Student: The target is a YCII-related domain-containing protein from Fundidesulfovibrio, possibly just one domain of it: MQADQTYLMLFEPNRPDFLQTMTDEERSVMTAHGAHCRELAAQGRVVLLGVCTDGAYGVLVFRAQSPEESRAFFEADPAVRAGIVTPRLHPFQVAMP

The starting binder is a nanobody, numbered sequentially along its chain: EVQLVESGGGLVQPGGSLRLSCAASGRTSSIDNMAWFRQAPGQEREFVAGILSVGGFELYADSVRGRFTNSRDNSKNTLYLQMNSLRAEDTAVYYCAAVPRGSGRDVITASSFAYWGQGTLVTVSS

Modelled complex:
């Protein structure tokens, strides 16, 4: 049995006023991004998902079976592919809930 | 100008179900996050459920998680609340609310919301 590993993904918007100035096209891409994250949640792999209300970044803490699987997830993310956000992926240890 | 109109409230027995709708009209492109709040007599308005426009993520108050499901149909500019396993304590006027686009406000605090519907009454009684 391979133990799942925990990862931290940060989604940093490409501009500081993104939440205030998001275009309709960007909103559509972010909807697809949400569906992508919800698919991972349906597998029971999401520990935490949130959004900084000041627009700094989105936060996803999730489990994957390997570093390769964790990278595949963010590389397939519609918002990453569209260049709207810059992803930052790190191995991560939850210390408290 | 944005208008929010709720419908679907009514009288239902404990354990029953209701589906609320909130139709948004007017300058709907100026709406960001949407949410449901409720207010029982003598109580403060409380958050029930919401949907973030960023990613379409759903939020729920602990008291309704697992029983209520909210969703948004962008083609109809309509927010829905499916309410299952209703209890007497769910009796309240239910309000639809929306945050203005670009406001950056959170979605669980009533003061963050600029647009409100008139409310629809849900009564859960035997």
């Amino acid at each position: 049995m391979q133990a799942d590993q925990t990862y931290l993904m940060l989604f940093e918007p490409n501009r500081p006023d993104f939440l205030q100035t998001m275009t309709d096209e960007e909103r559509s891409v972010m909807t697809a991004h949400g569906a992508h994250c919800r698919e991972l949640a349906a597998q029971g792999r999401v520990v935490l998902l949130g959004v900084c209300t000041d627009g700094a970044y989105g936060v996803l803490v999730f489990r994957a079976q390997s570093p390769e699987e964790s990278r595949a997830f963010f590389e397939a993310d519609p918002a990453v592919r569209a260049g709207i956000v810059t992803p930052r992926l790190h191995p991560f240890q939850v210390a408290m809930p | 100008e944005v208008q929010l109109v709720e419908s679907g409230g009514g009288l239902v027995q404990p354990g029953g179900s209701l589906r609320l709708s909130c139709a948004a009209s007017g300058r709907t492109s100026s709406i960001d996050n949407m949410a449901w709040f409720r207010q029982a007599p003598g109580q403060e308005r409380e958050f029930v459920a919401g949907i973030l426009s960023v990613g379409g993520f759903e939020l729920y108050a602990d008291s309704v998680r697992g029983r209520f499901t909210n969703s948004r149909d962008n083609s109809k500019n309509t927010l829905y609340l499916q309410m299952n396993s209703l209890r007497a304590e769910d009796t309240a006027v239910y309000y639809c609310a929306a945050v203005p686009r670009g406001s950056g406000r959170d979605v669980i605090t009533a003061s963050s919301f600029a647009y409100w519907g008139q409310g629809t009454l849900v009564t859960v009684s035997s």

Where do they meet?

Tutor: The structures and binding changes here all come from computation, not measurement. The site spans target helix residues L19, Q20, D24, R27, M30, T31, H33, G34, C37 and R38, strand residues L49 and V51, and loop residues M22 and T53.

In the binder's CDR1, D32 forms a salt bridge with target R27. In CDR2, S53 hydrogen-bonds to that arginine, the backbones of G55 and G56 hydrogen-bond to target R38, and F57 rests against target H33, G34, C37 and L49. In CDR3, R101 lies near the like charge of target R27. Each variant is compared with its parent, the best design so far.

Student: Take L52->I with G104->R. Binder L52 grazes target V51, and G104, in CDR3, grazes target Q20 and T53. Does this variant gain or lose affinity?

Tutor: It loses predicted affinity, and no reliable pose emerges. Branching near the backbone or a bulky charge replacing glycine could disturb the loops, but their effects can't be separated.

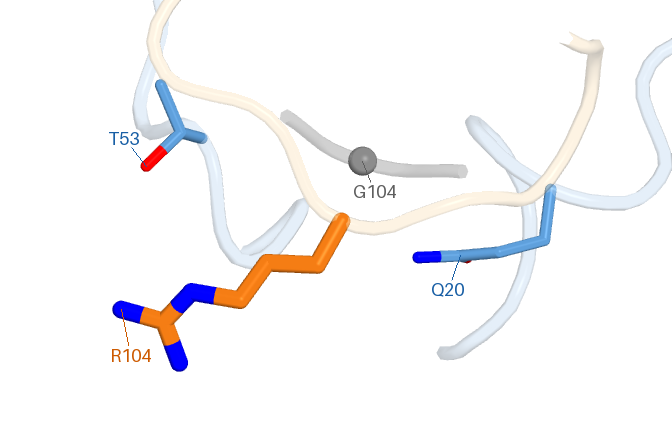
G104->R laid onto the parent's pose near target Q20 and T53, with the old side chain gray, the new one orange and target residues blue. In every panel, a dashed line is a polar contact in that particular model; the text counts only contacts that most of the models share.

Student: Binder G56 bonds to target R38 through its backbone. Does binding survive G56->Q intact?

Tutor: Yes, and it is predicted to improve, so this becomes the parent. The backbone bond remains, and binder V54 now packs against target M22. Glutamine is less flexible than glycine and may steady CDR2.

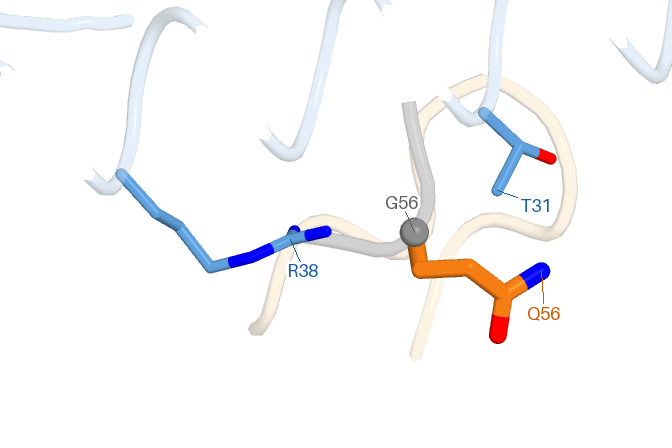
G56->Q with target T31 and R38.

Student: Binder L52 brushes target V51, while R101 now forms a salt bridge with target D24 and lies against target R27. Will L52->R with R101->K let the binder engage more strongly?

Tutor: No, far less strongly in the prediction, with no dependable pose. Arginine may suit the valine neighbor poorly, and lysine keeps the charge but lacks arginine's flat, hydrogen-bonding tip. Either could matter.

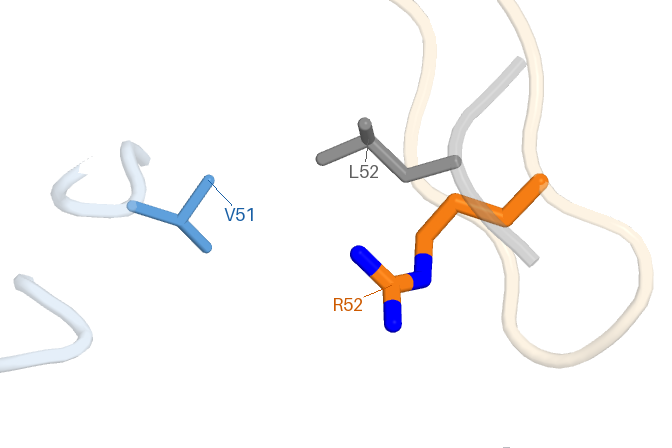
L52->R laid onto the parent's pose beside target V51.

Student: R101->L with D106->N changes that same arginine and a CDR3 aspartate resting on target L19 and T53. Is affinity gained or lost?

Tutor: The model predicts a large loss and cannot place the binder confidently. Leucine can't pair with target D24, a plausible cause, though D106 loses its charge too.

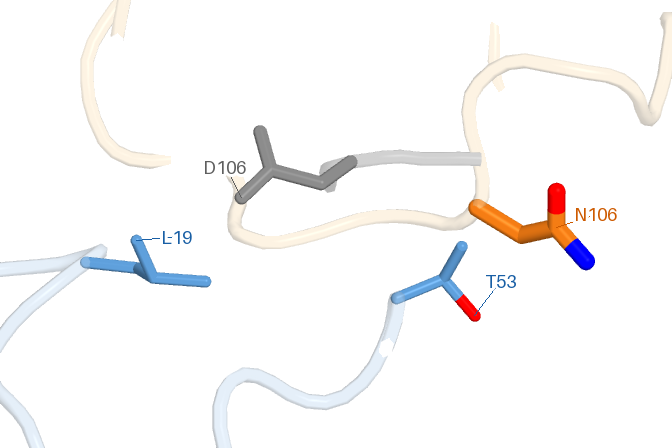
D106->N laid onto the parent's pose near target L19 and T53.

Student: Binder D32 pairs with target R27, and Q56's backbone bonds to target R38. Does binding withstand D32->S with Q56->E?

Tutor: No, it is expected to weaken greatly, and the pose is uncertain. Serine gives up the salt bridge, which may outweigh any attraction between glutamate and target R38, but neither mutation is isolated.

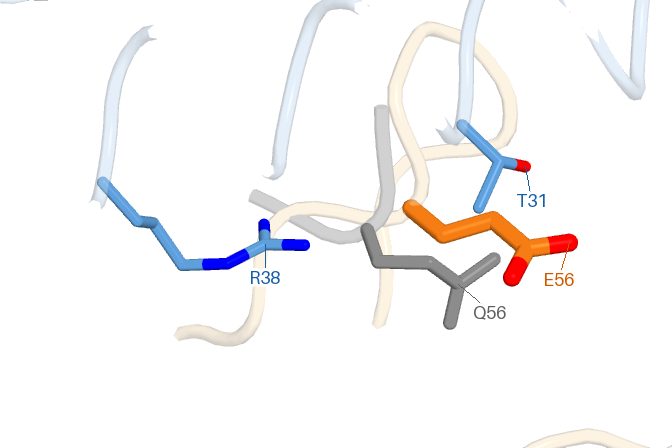
Q56->E with target T31 and R38.

Student: Will R101->V alone, replacing the arginine that touches target D24 and R27, strengthen engagement?

Tutor: No, computed binding is far weaker, without a trustworthy pose. This isolates position 101: the arginine's reach and pairing with target D24 apparently outweigh any repulsion from target R27.

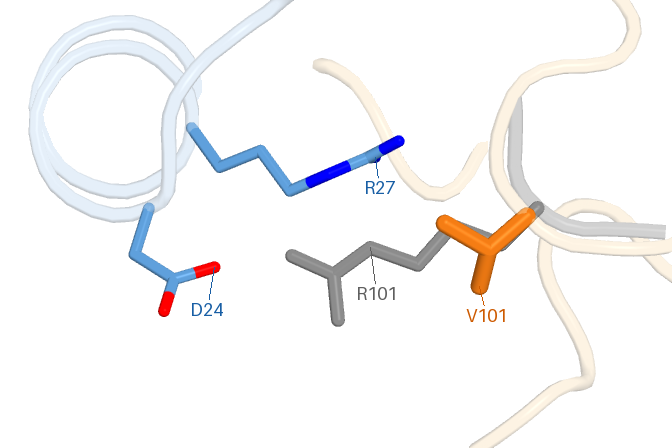
R101->V with target D24 and R27.

Student: Binder G55 makes a backbone bond to target R38, and R105, in CDR3, has no lasting contact. Does G55->V with R105->K gain or lose affinity?

Tutor: It gains a great deal of predicted affinity, and both mutations enter the parent. V55 keeps the bond and packs on target M30. Binder V54 adds packing on target R27 and a backbone bond to target T31, and F57 reaches target V51. K105 makes no stable contact. Valine against methionine is a sensible hydrophobic match, though the pair must share the credit.

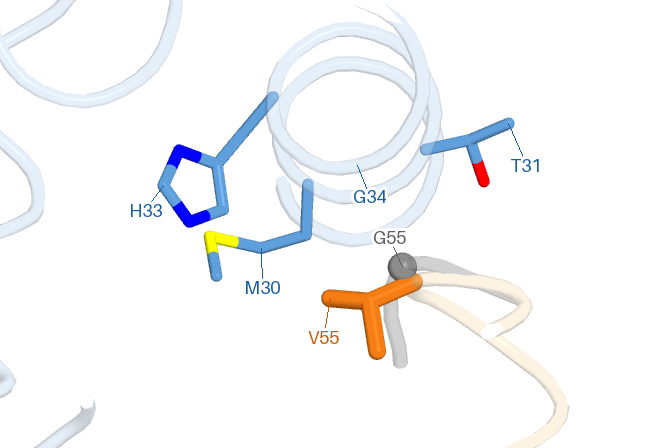
G55->V with target M30, T31, H33 and G34.

Student: Binder T109, in CDR3, has no consistent contact with the target. Does binding survive T109->A intact?

Tutor: No, modelled binding weakens sharply. Alanine makes no contact either, but binder V54 loses its packing on target R27 and its bond to target T31, while F57 trades target V51 for R38. The effect seems indirect, perhaps through loop shape in this parent.

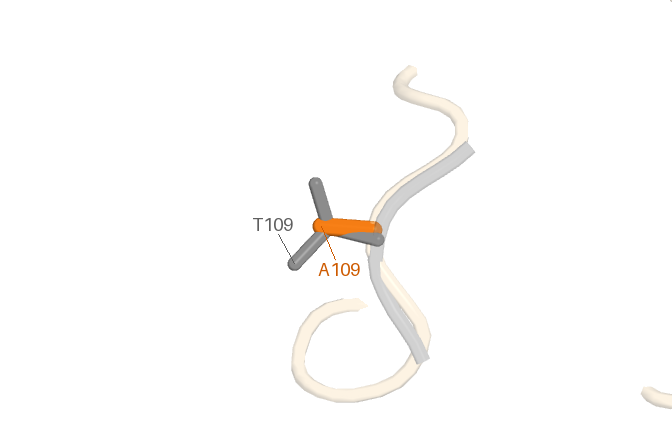
T109->A, with the parent laid onto the new pose and no target residue near enough to draw.

Student: Its neighbor I108 leans on target T53. Will I108->V give a stronger hold?

Tutor: No, a much weaker one is predicted. Valine loses that contact and the pose shifts. Binder D32 loses its salt bridge, and V54 leaves target R27 and M30 for L19. Binder F57 picks up target R38, and R101 target Q20. Isoleucine's extra carbon may help keep the binder in register.

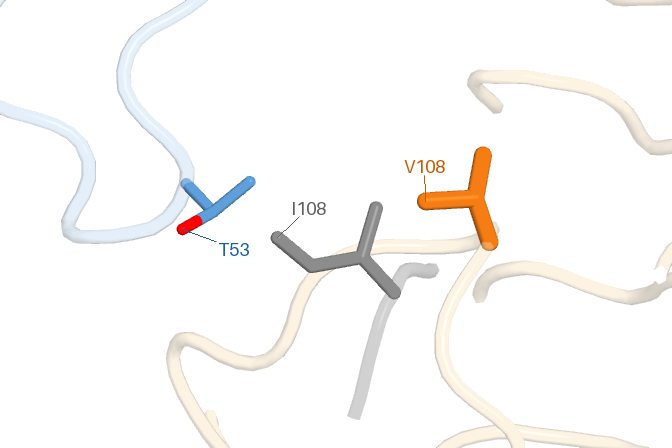
I108->V beside target T53.

Student: Binder V54 packs against target M22, R27 and M30 and bonds to T31 through its backbone. S103, in CDR3, skims target Q20. What do V54->I and S103->A do to affinity?

Tutor: They lower it in the prediction. Both positions keep their contacts, and binder V55 gains target G34, but Q56 loses its backbone bond to target R38. The larger isoleucine may nudge CDR2, although alanine could contribute.

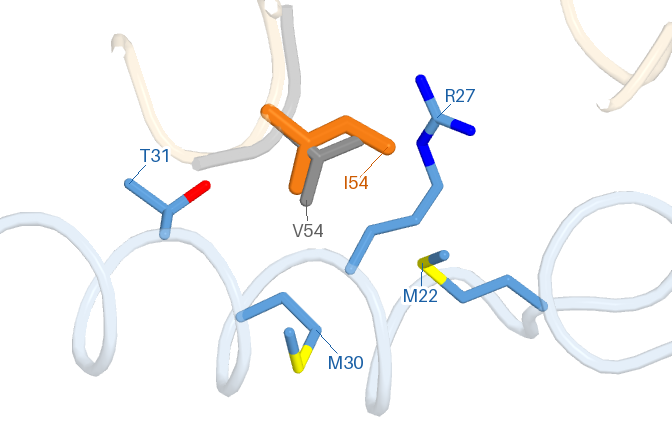
V54->I among target M22, R27, M30 and T31.

Student: Binder V107, in CDR3, makes no regular target contact. Does binding hold up under V107->A?

Tutor: Yes, the model has it improving, and this is the new parent. Alanine has no steady contact either, and binder V54 loses target M22, so the contacts don't explain the gain.

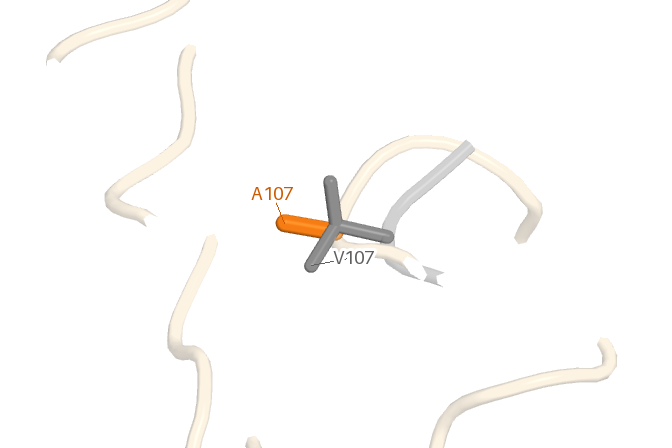
V107->A, with no target residue near enough to draw.

Student: Binder R101 still touches target D24 and R27, and D106 rests on target T53. Will R101->W with D106->T make engagement stronger?

Tutor: No, it is predicted to be far weaker, with no convincing pose. Tryptophan offers surface but no charge for target D24, which fits the valine result, though threonine may add to the loss.

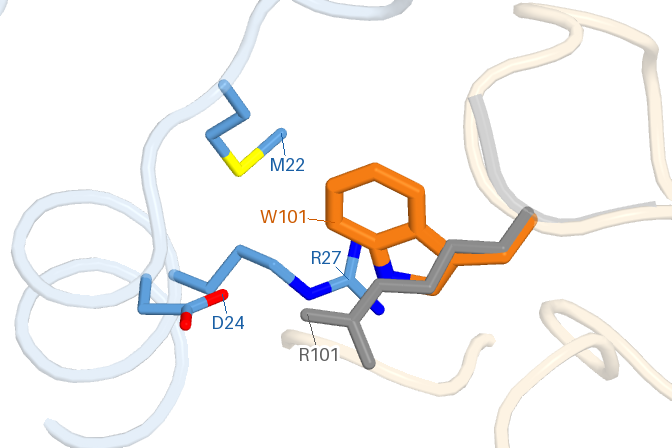
R101->W laid onto the parent's pose near target M22, D24 and R27.

Student: Binder G102 and S103 both just brush target Q20. Does G102->Y with S103->W gain or lose affinity?

Tutor: It loses heavily in the model, and the pose moves. Y102 only grazes target R27 and W103 finds no stable partner, though binder Q56 adds a hydrogen bond to target R38. This turn may not accommodate two large rings.

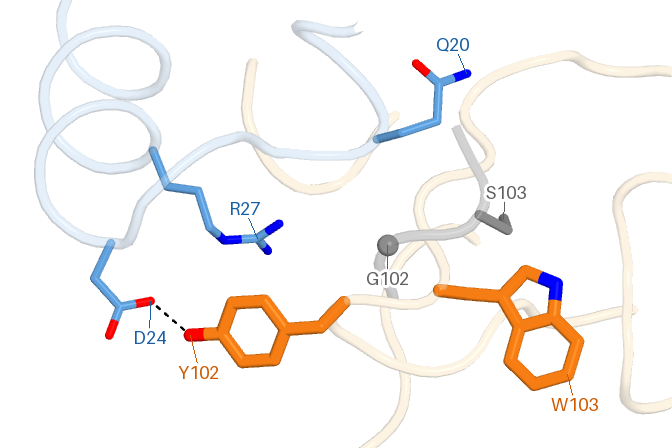
G102->Y and S103->W with target Q20, D24 and R27.

Student: Binder G104 lightly touches target L19 and Q20, and T109 has no steady partner. Does binding survive G104->N with T109->A?

Tutor: Yes, it is predicted to stay about the same, so the parent stands. N104 packs on target L19 and makes a backbone bond with target Q20. Binder D106 hydrogen-bonds to target T53, while A107 packs on it and bonds backbone to backbone. These contacts may offset the cost of T109->A, or that cost may be smaller now that A107 is present.

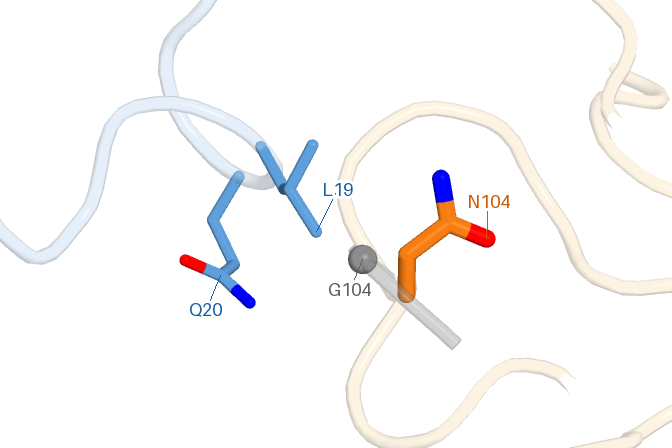
G104->N with target L19 and Q20.

Student: Will D32->Q, at the salt bridge to target R27, let the binder engage more strongly?

Tutor: No, predicted binding falls steeply, and no pose is credible. Glutamine can hydrogen-bond but is longer and neutral. Like the earlier serine variant, it suggests that target R27 needs a negative partner.

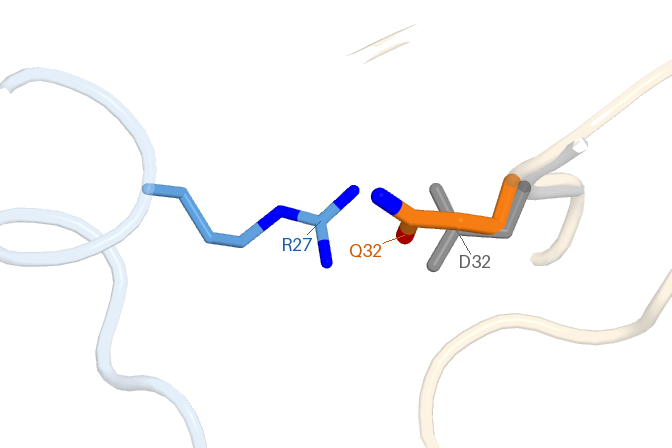
D32->Q laid onto the parent's pose beside target R27.

Student: Binder F57 lies against target G34, C37 and L49. Does F57->L raise or lower affinity?

Tutor: It lowers computed affinity greatly. Leucine keeps target L49 and touches R38 but leaves G34 and C37, while binder V54 regains target M22. A glycine leaves an open patch on a helix, which a flat ring probably covers better.

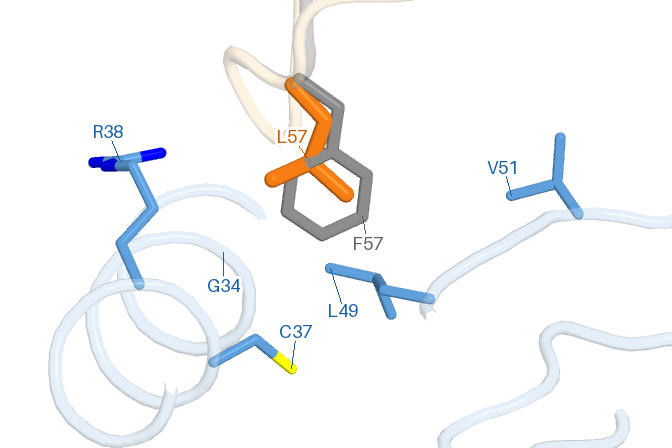
F57->L with target G34, C37, R38, L49 and V51.

Student: Does binding stay intact with G102->S alone, where the glycine skims target Q20?

Tutor: No, it is expected to weaken. Serine skims the same residue, so contacts offer no explanation. The turn may need glycine's backbone freedom, which would also fit the tyrosine variant.

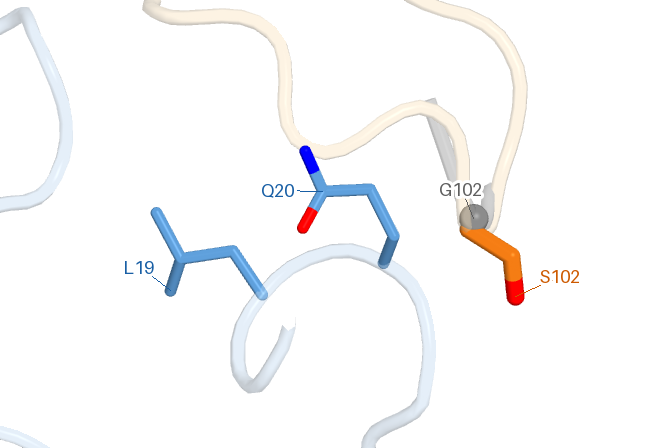
G102->S near target L19 and Q20.

Student: Binder I31, in CDR1, has no lasting contact, and G104 grazes target L19 and Q20. Will I31->L with G104->N strengthen engagement?

Tutor: No, the prediction is about level, and neither mutation is kept. L31 has no steady contact either. N104 again packs on target L19 and bonds to Q20, and binder D106 and A107 again bond to target T53. The new bonds may merely replace bonds to water.

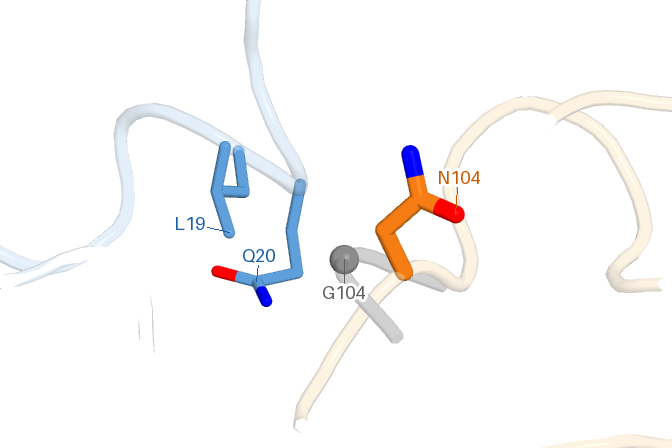
G104->N beside target L19 and Q20.

Student: Which design is best overall?

Tutor: The one carrying G55->V, G56->Q, R105->K and V107->A. Its predicted binding is far better than the start's, with moderate confidence in the interface: EVQLVESGGGLVQPGGSLRLSCAASGRTSSIDNMAWFRQAPGQEREFVAGILSVVQFELYADSVRGRFTNSRDNSKNTLYLQMNSLRAEDTAVYYCAAVPRGSGKDAITASSFAYWGQGTLVTVSS

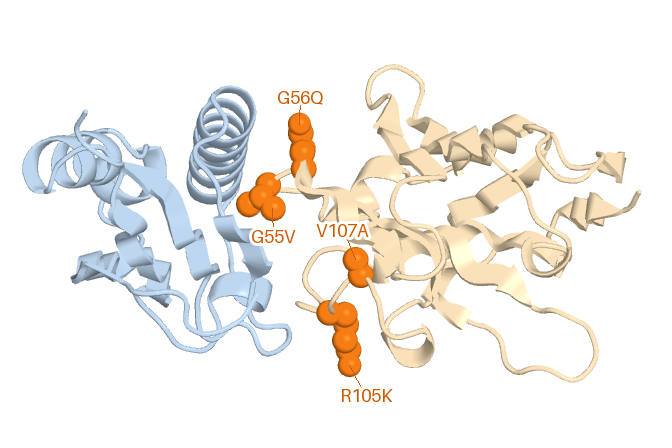
The final complex, with the target pale blue, the binder pale orange and side chains that differ from the start as orange spheres.

Student: So what does this target want from a binder?

Tutor: The predictions favor complementary charges: binder aspartate 32 for target R27, and arginine 101 for target D24. In CDR2 they favor leucine 52 against target V51, valines 54 and 55 against target M30, glutamine over glycine at 56, and phenylalanine 57 across target G34, C37 and L49, with backbone bonds to target T31 and R38. In CDR3 they favor glycine at 102, alanine at 107 and isoleucine at 108, with D106 resting on target T53.

They disfavor neutralizing either salt bridge, replacing the ring at 57 with leucine, or crowding 102 and 103 with aromatics. Extra contacts alone do not ensure better predicted binding, and residues away from the target, such as 107 and 109, can still change it.